Antibody substitutions against a fungal methyltransferase

The target is an S-adenosyl-L-methionine-dependent methyltransferase from Apiospora kogelbergensis, possibly just one domain of it. The binder is an antibody Fv, numbered sequentially along each chain.

Target: MASSNDTPRIVELAAQISVSVNEMQKRLSDQGMPSPTFGEDSPQSFPIDLHSLRFQILDATAELNEVLSSRRSGA

Starting design: VH: EVQLVESGAEVKKPGSSVKVSCKASGGSISDYYWTWVRQAPGQGLEWVGGFDGDYGTPNYAQKFQGRVTITADESTSTAYMELTSLTSEDTAVYYCARLSYTSSEPRGPWGQGTLVTVSS VL: DIQLTQSPSSLSASVGDRVTITCQASQDIYFFLNWYQQKPGKAPNLLIYDANRLQTGVPSRFRGSGSGTDFTFTISSLQPEDIATYYCQQLFNTPWTFGQGTRLEIK

The starting heavy chain lies along a target loop at Ser45 and Phe46 and the helical stretch from Ile48 to Glu63, with heavy Asp52 and Asp54 forming salt bridges to target Arg54. The light chain spans that stretch and another helix, setting light Phe31 against target Gln16, Val19 and Gln56. All structures here, and all verdicts on whether binding rises, falls or holds, come from computation rather than measurement.

1. Problem: What does changing heavy aspartate 54 to glutamine do? Solution: Predicted binding is about the same. The neutral amide gives up the salt bridge to target Arg54 and rests on target Ser45, while heavy Leu99 and Tyr101 leave target Phe55. That bridge appears dispensable, and the starting design stays.

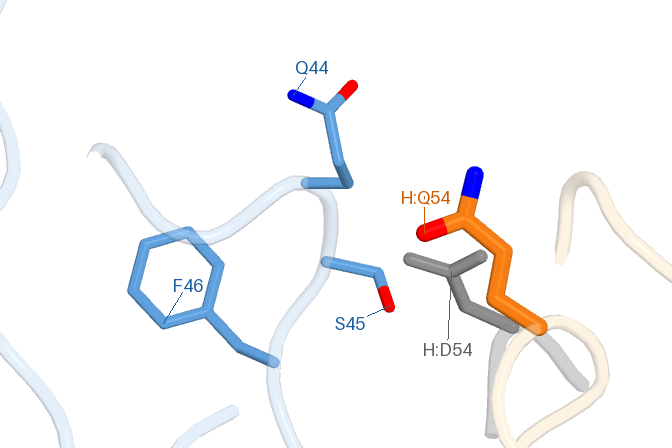
Heavy aspartate 54 to glutamine near target Gln44, Ser45 and Phe46, with the old binder overlaid on the new pose, the old side chain gray, the new orange and the target blue. Here and below, any dashes link polar atoms that lie close in one sampled model; some don't hold up in repeat predictions, and the text doesn't count them.

2. Problem: What follows from heavy serine 103 to proline, in CDR-H3? Solution: The substitution is predicted to strengthen binding. Serine hydrogen-bonds to target Asp59 and the Glu63 backbone; proline instead packs against target Leu58 and Asp59. The pose shifts, breaking both salt bridges to target Arg54. Nonpolar contact and a stiffer loop may outweigh these losses. This becomes the best design so far.

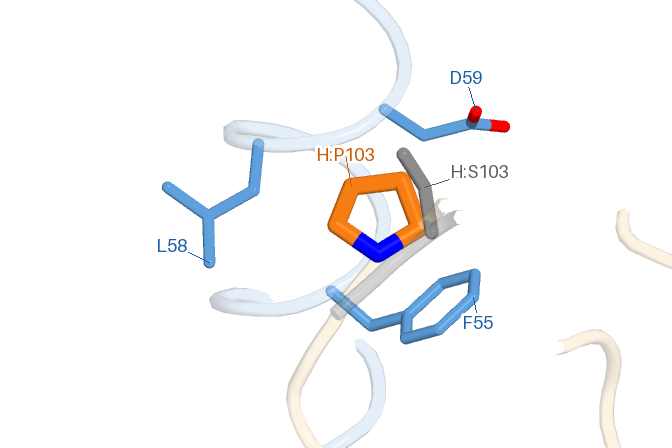
Heavy serine 103 to proline near target Phe55, Leu58 and Asp59, old binder overlaid on the new pose.

3. Problem: How do light tyrosine 30 to leucine and light leucine 91 to serine fare together? Solution: Predicted binding hardly moves. Leucine covers target Val19 as tyrosine does, and serine adds a side-chain hydrogen bond to the existing backbone bond with target Ser52. With no net gain, neither is kept.

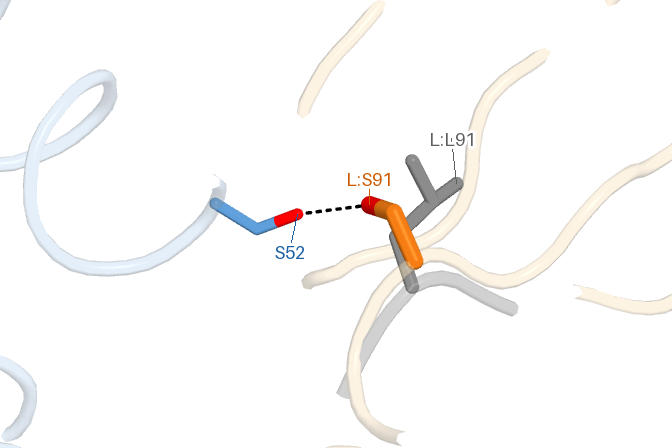
Light leucine 91 to serine beside target Ser52.

4. Problem: What about heavy tyrosine 55 to leucine, in CDR-H2? Solution: Predicted binding is weaker. Tyrosine lies against target Ser45 and Pro47, whereas leucine meets target His51 and Arg54 in a shifted pose. The salt bridges to target Arg54 return, yet the broad ring seems more valuable on the loop. Tyrosine stays.

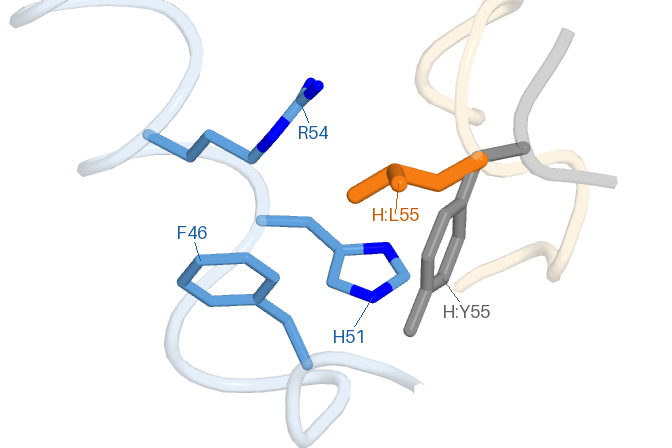
Heavy tyrosine 55 to leucine near target Phe46, His51 and Arg54, old binder overlaid on the new pose.

5. Problem: What comes of heavy threonine 102 to arginine with light phenylalanine 92 to serine? Solution: The predicted effect is strongly negative. Heavy position 102 only grazes the target either way. Light Ser92 adds a hydrogen bond to target Arg27 but lacks the ring's packing on target Glu23. That loss could be responsible, as could the bulky arginine. Both are dropped.

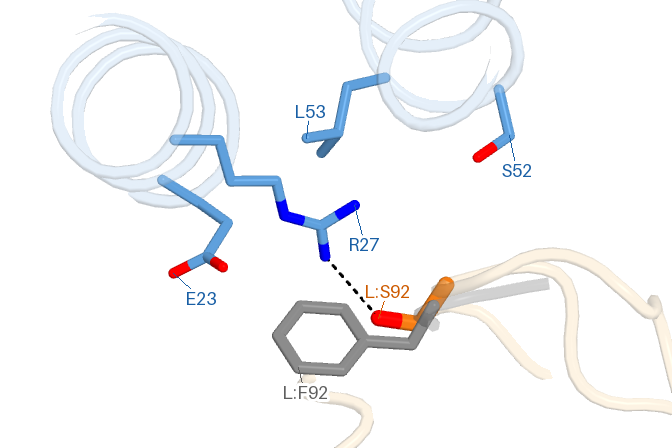
Light phenylalanine 92 to serine near target Glu23, Arg27, Ser52 and Leu53.

6. Problem: How does heavy tyrosine 33 to serine, in CDR-H1, affect binding? Solution: It is expected to enhance affinity. Serine loses tyrosine's hydrogen bond to the target Phe46 backbone, but still touches target Ile48 and His51 and now hydrogen-bonds to the histidine. Heavy Tyr101 also bonds to target His51, and heavy Asp52 regains target Arg54, suggesting that the smaller residue lets its neighbors settle. The variant is the best design so far.

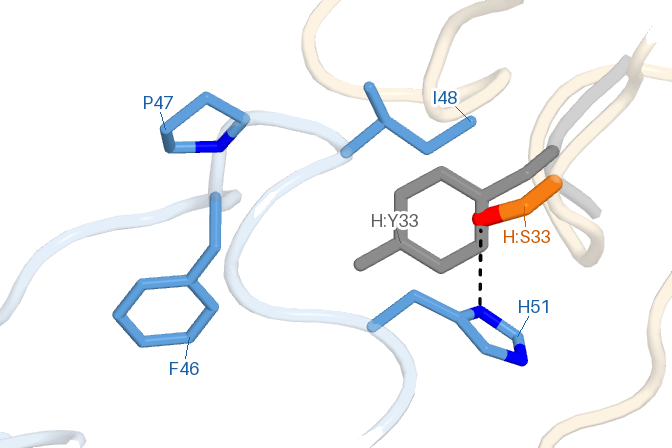
Heavy tyrosine 33 to serine near target Phe46, Pro47, Ile48 and His51.

7. Problem: What happens with heavy arginine 107 to methionine? Solution: Predicted binding is essentially unchanged. Arginine lies against target Phe55, while methionine makes no lasting contact. Heavy Pro106 takes up packing on that ring, which may compensate. Arginine remains.

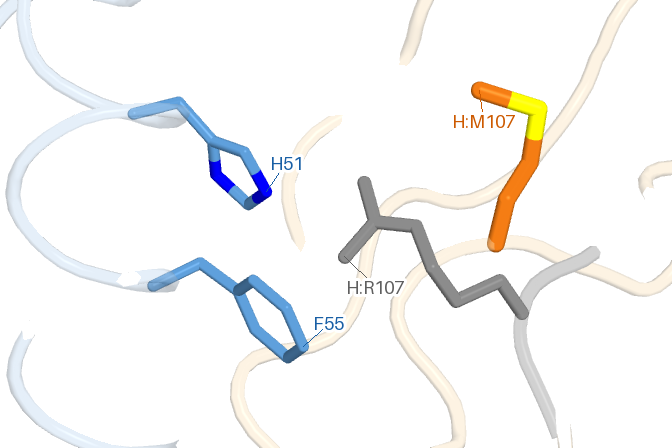
Heavy arginine 107 to methionine near target His51 and Phe55.

8. Problem: What is the effect of heavy asparagine 59 to isoleucine with light leucine 91 to threonine? Solution: Predicted binding is stronger. Isoleucine offers target Ile48 a nonpolar partner and extends the packing to target Asp49. Threonine keeps the backbone bond to target Ser52 and adds one through its hydroxyl. Serine's similar bond brings no gain in variant 3, which hints at the isoleucine, but neither substitution is tested alone. Both enter the best design so far.

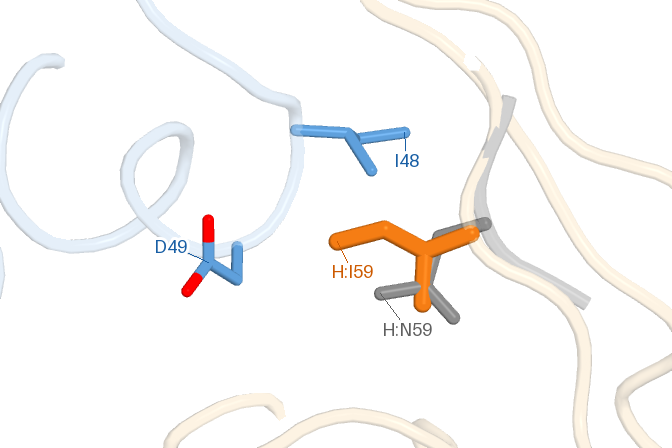
Heavy asparagine 59 to isoleucine beside target Ile48 and Asp49.

9. Problem: How does heavy aspartate 54 to glutamine fare with heavy tyrosine 101 to serine? Solution: The predicted effect is roughly neutral. Position 54 loosens on target Ser45. Tyrosine's packing and hydrogen bonds with target His51 and Arg54 disappear, and serine merely brushes target Phe55. The contacts do not explain why this costs so little. Neither is adopted.

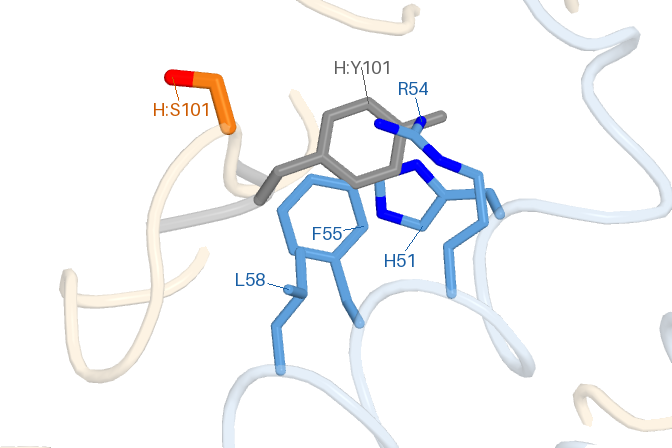
Heavy tyrosine 101 to serine near target His51, Arg54, Phe55 and Leu58.

10. Problem: What does heavy leucine 99 to aspartate do? Solution: Predicted affinity holds steady. Both side chains touch target His51, and aspartate adds a hydrogen bond, perhaps just repaying the cost of taking a charge out of water. Leucine stays.

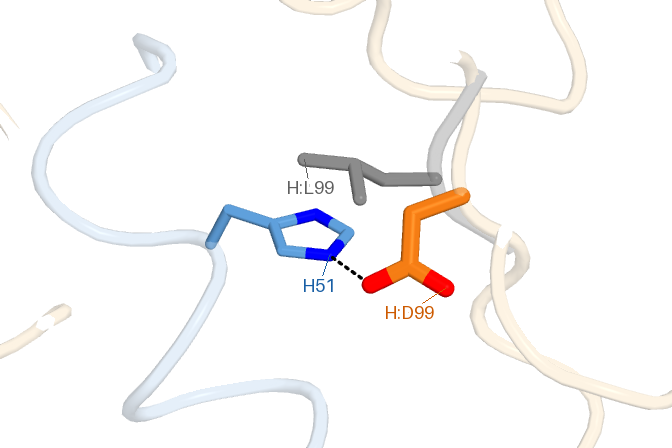
Heavy leucine 99 to aspartate beside target His51.

11. Problem: What follows from light phenylalanine 31 to arginine, in CDR-L1? Solution: This is expected to reduce affinity. Phenylalanine bridges two helices through target Gln16, Val19 and Gln56, while arginine retains only Gln16. A flexible, charged side chain probably covers this patch less well than a flat ring. Phenylalanine is retained.

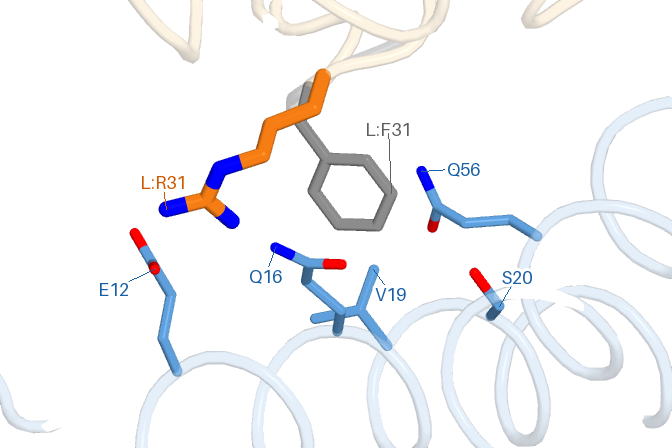
Light phenylalanine 31 to arginine near target Gln16, Val19 and Gln56.

12. Problem: What about heavy aspartate 54 to serine with light phenylalanine 32 to aspartate? Solution: Predicted binding is much weaker. Heavy Ser54 scarcely reaches target Ser45. Light Phe32 packs against target Ser52, Leu53 and Gln56; aspartate hydrogen-bonds to Ser52 and keeps Gln56 but abandons Leu53. Heavy Tyr101 also loses target His51. Since heavy position 54 tolerates glutamine, swapping the ring for a charge is the likelier cause, though unproven. Neither is kept.

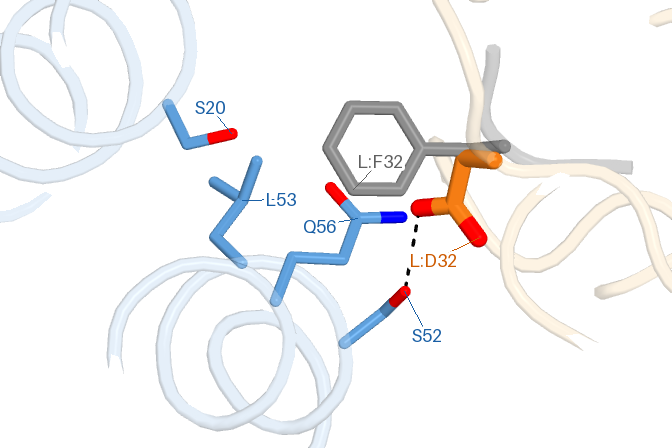
Light phenylalanine 32 to aspartate near target Ser52, Leu53 and Gln56.

13. Problem: What comes of heavy aspartate 52 to lysine with light aspartate 50 to threonine? Solution: The pair is predicted to weaken binding greatly, and the antibody adopts a different pose. Heavy Asp52 packs against target Phe46 and Pro47 and pairs with target Arg54; lysine makes only glancing contact. Light Thr50 removes a like charge near target Asp59 and meets target Gln16. Repulsion between lysine and target Arg54 is plausible, but the two effects cannot be separated. Both aspartates stay.

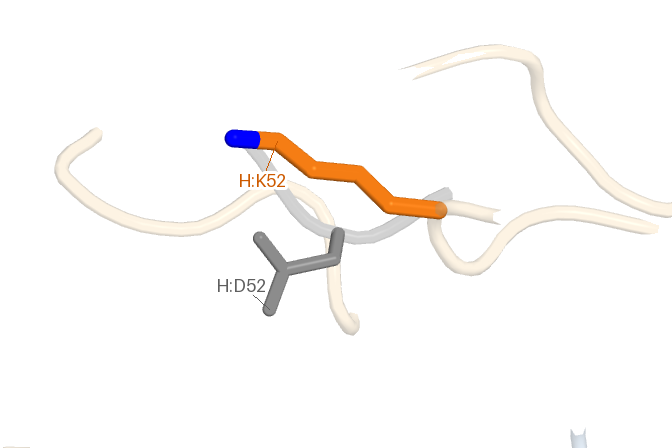
Heavy aspartate 52 to lysine, old binder overlaid on the new pose, with no target residue near enough to draw.

14. Problem: How does heavy phenylalanine 51 to glutamate affect binding? Solution: The predicted effect is negative. Either residue only skims target Ile48, but heavy Ser33, Asp52 and Asp54 lose packing on target Ile48, Phe46 and Ser45, respectively. The ring may support CDR-H2 from within, so the harm would be indirect. Phenylalanine remains.

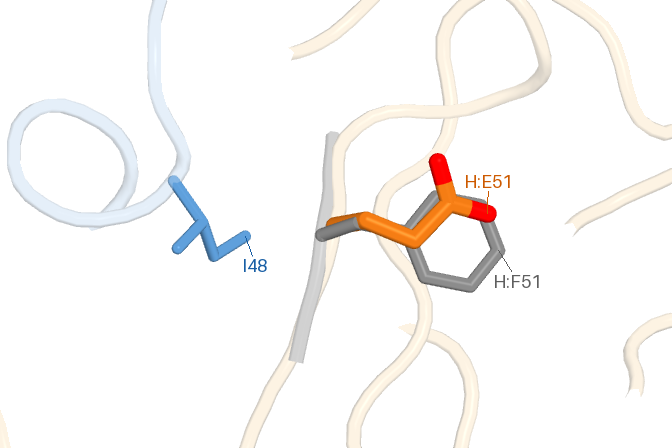
Heavy phenylalanine 51 to glutamate near target Ile48.

15. Problem: What does heavy aspartate 54 to glutamine do in the best design so far? Solution: Predicted binding is much as before. Both residues rest on target Ser45 without a salt bridge, so the charge appears to matter little. Aspartate stays.

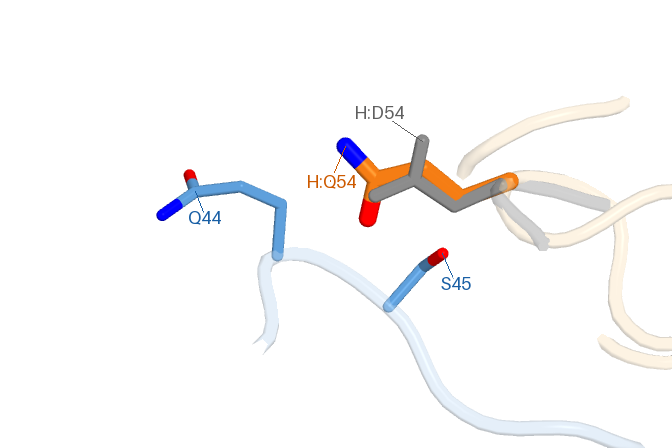
Heavy aspartate 54 to glutamine near target Gln44 and Ser45.

The best design overall is variant 8, carrying heavy tyrosine 33 to serine, heavy asparagine 59 to isoleucine, heavy serine 103 to proline and light leucine 91 to threonine. Its interface is modelled with confidence, and its predicted binding is far stronger than the starting design's.

Final design: VH: EVQLVESGAEVKKPGSSVKVSCKASGGSISDYSWTWVRQAPGQGLEWVGGFDGDYGTPIYAQKFQGRVTITADESTSTAYMELTSLTSEDTAVYYCARLSYTPSEPRGPWGQGTLVTVSS VL: DIQLTQSPSSLSASVGDRVTITCQASQDIYFFLNWYQQKPGKAPNLLIYDANRLQTGVPSRFRGSGSGTDFTFTISSLQPEDIATYYCQQTFNTPWTFGQGTRLEIK

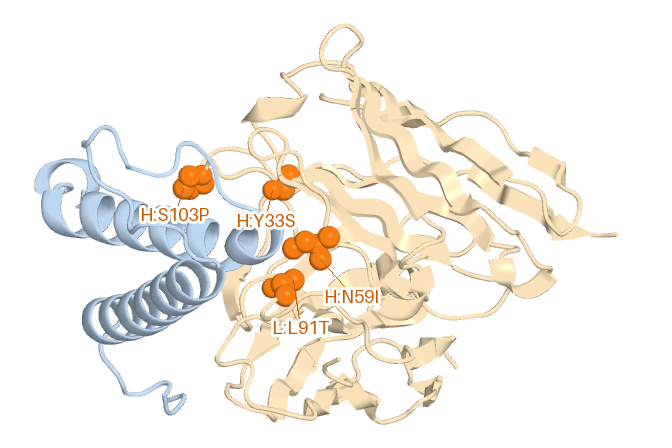
The final complex, target pale blue and binder pale orange, with side chains that differ from the start as orange spheres.

Against this target, the predictions favor aromatic rings at heavy 55, on the target's Ser45 to Pro47 loop, and at light 31, across target Gln16, Val19 and Gln56. Paired substitutions suggest the same for light 32 on target Leu53 and light 92 on target Glu23. They also favor a small hydroxyl at heavy 33 beside target His51, proline at heavy 103 near target Asp59 and, as a pair, isoleucine at heavy 59 on target Ile48 with threonine at light 91 on target Ser52.

Heavy 54, 99, 101 and 107 tolerate the replacements tried, apart from the unresolved serine at 54, and an extra hydrogen bond is no guarantee of a gain. The predictions argue against trading the interface rings at heavy 55 and light 31, 32 and 92 for smaller or charged residues, against placing a charge at heavy 51 and, less certainly, against a positive charge at heavy 52 facing target Arg54.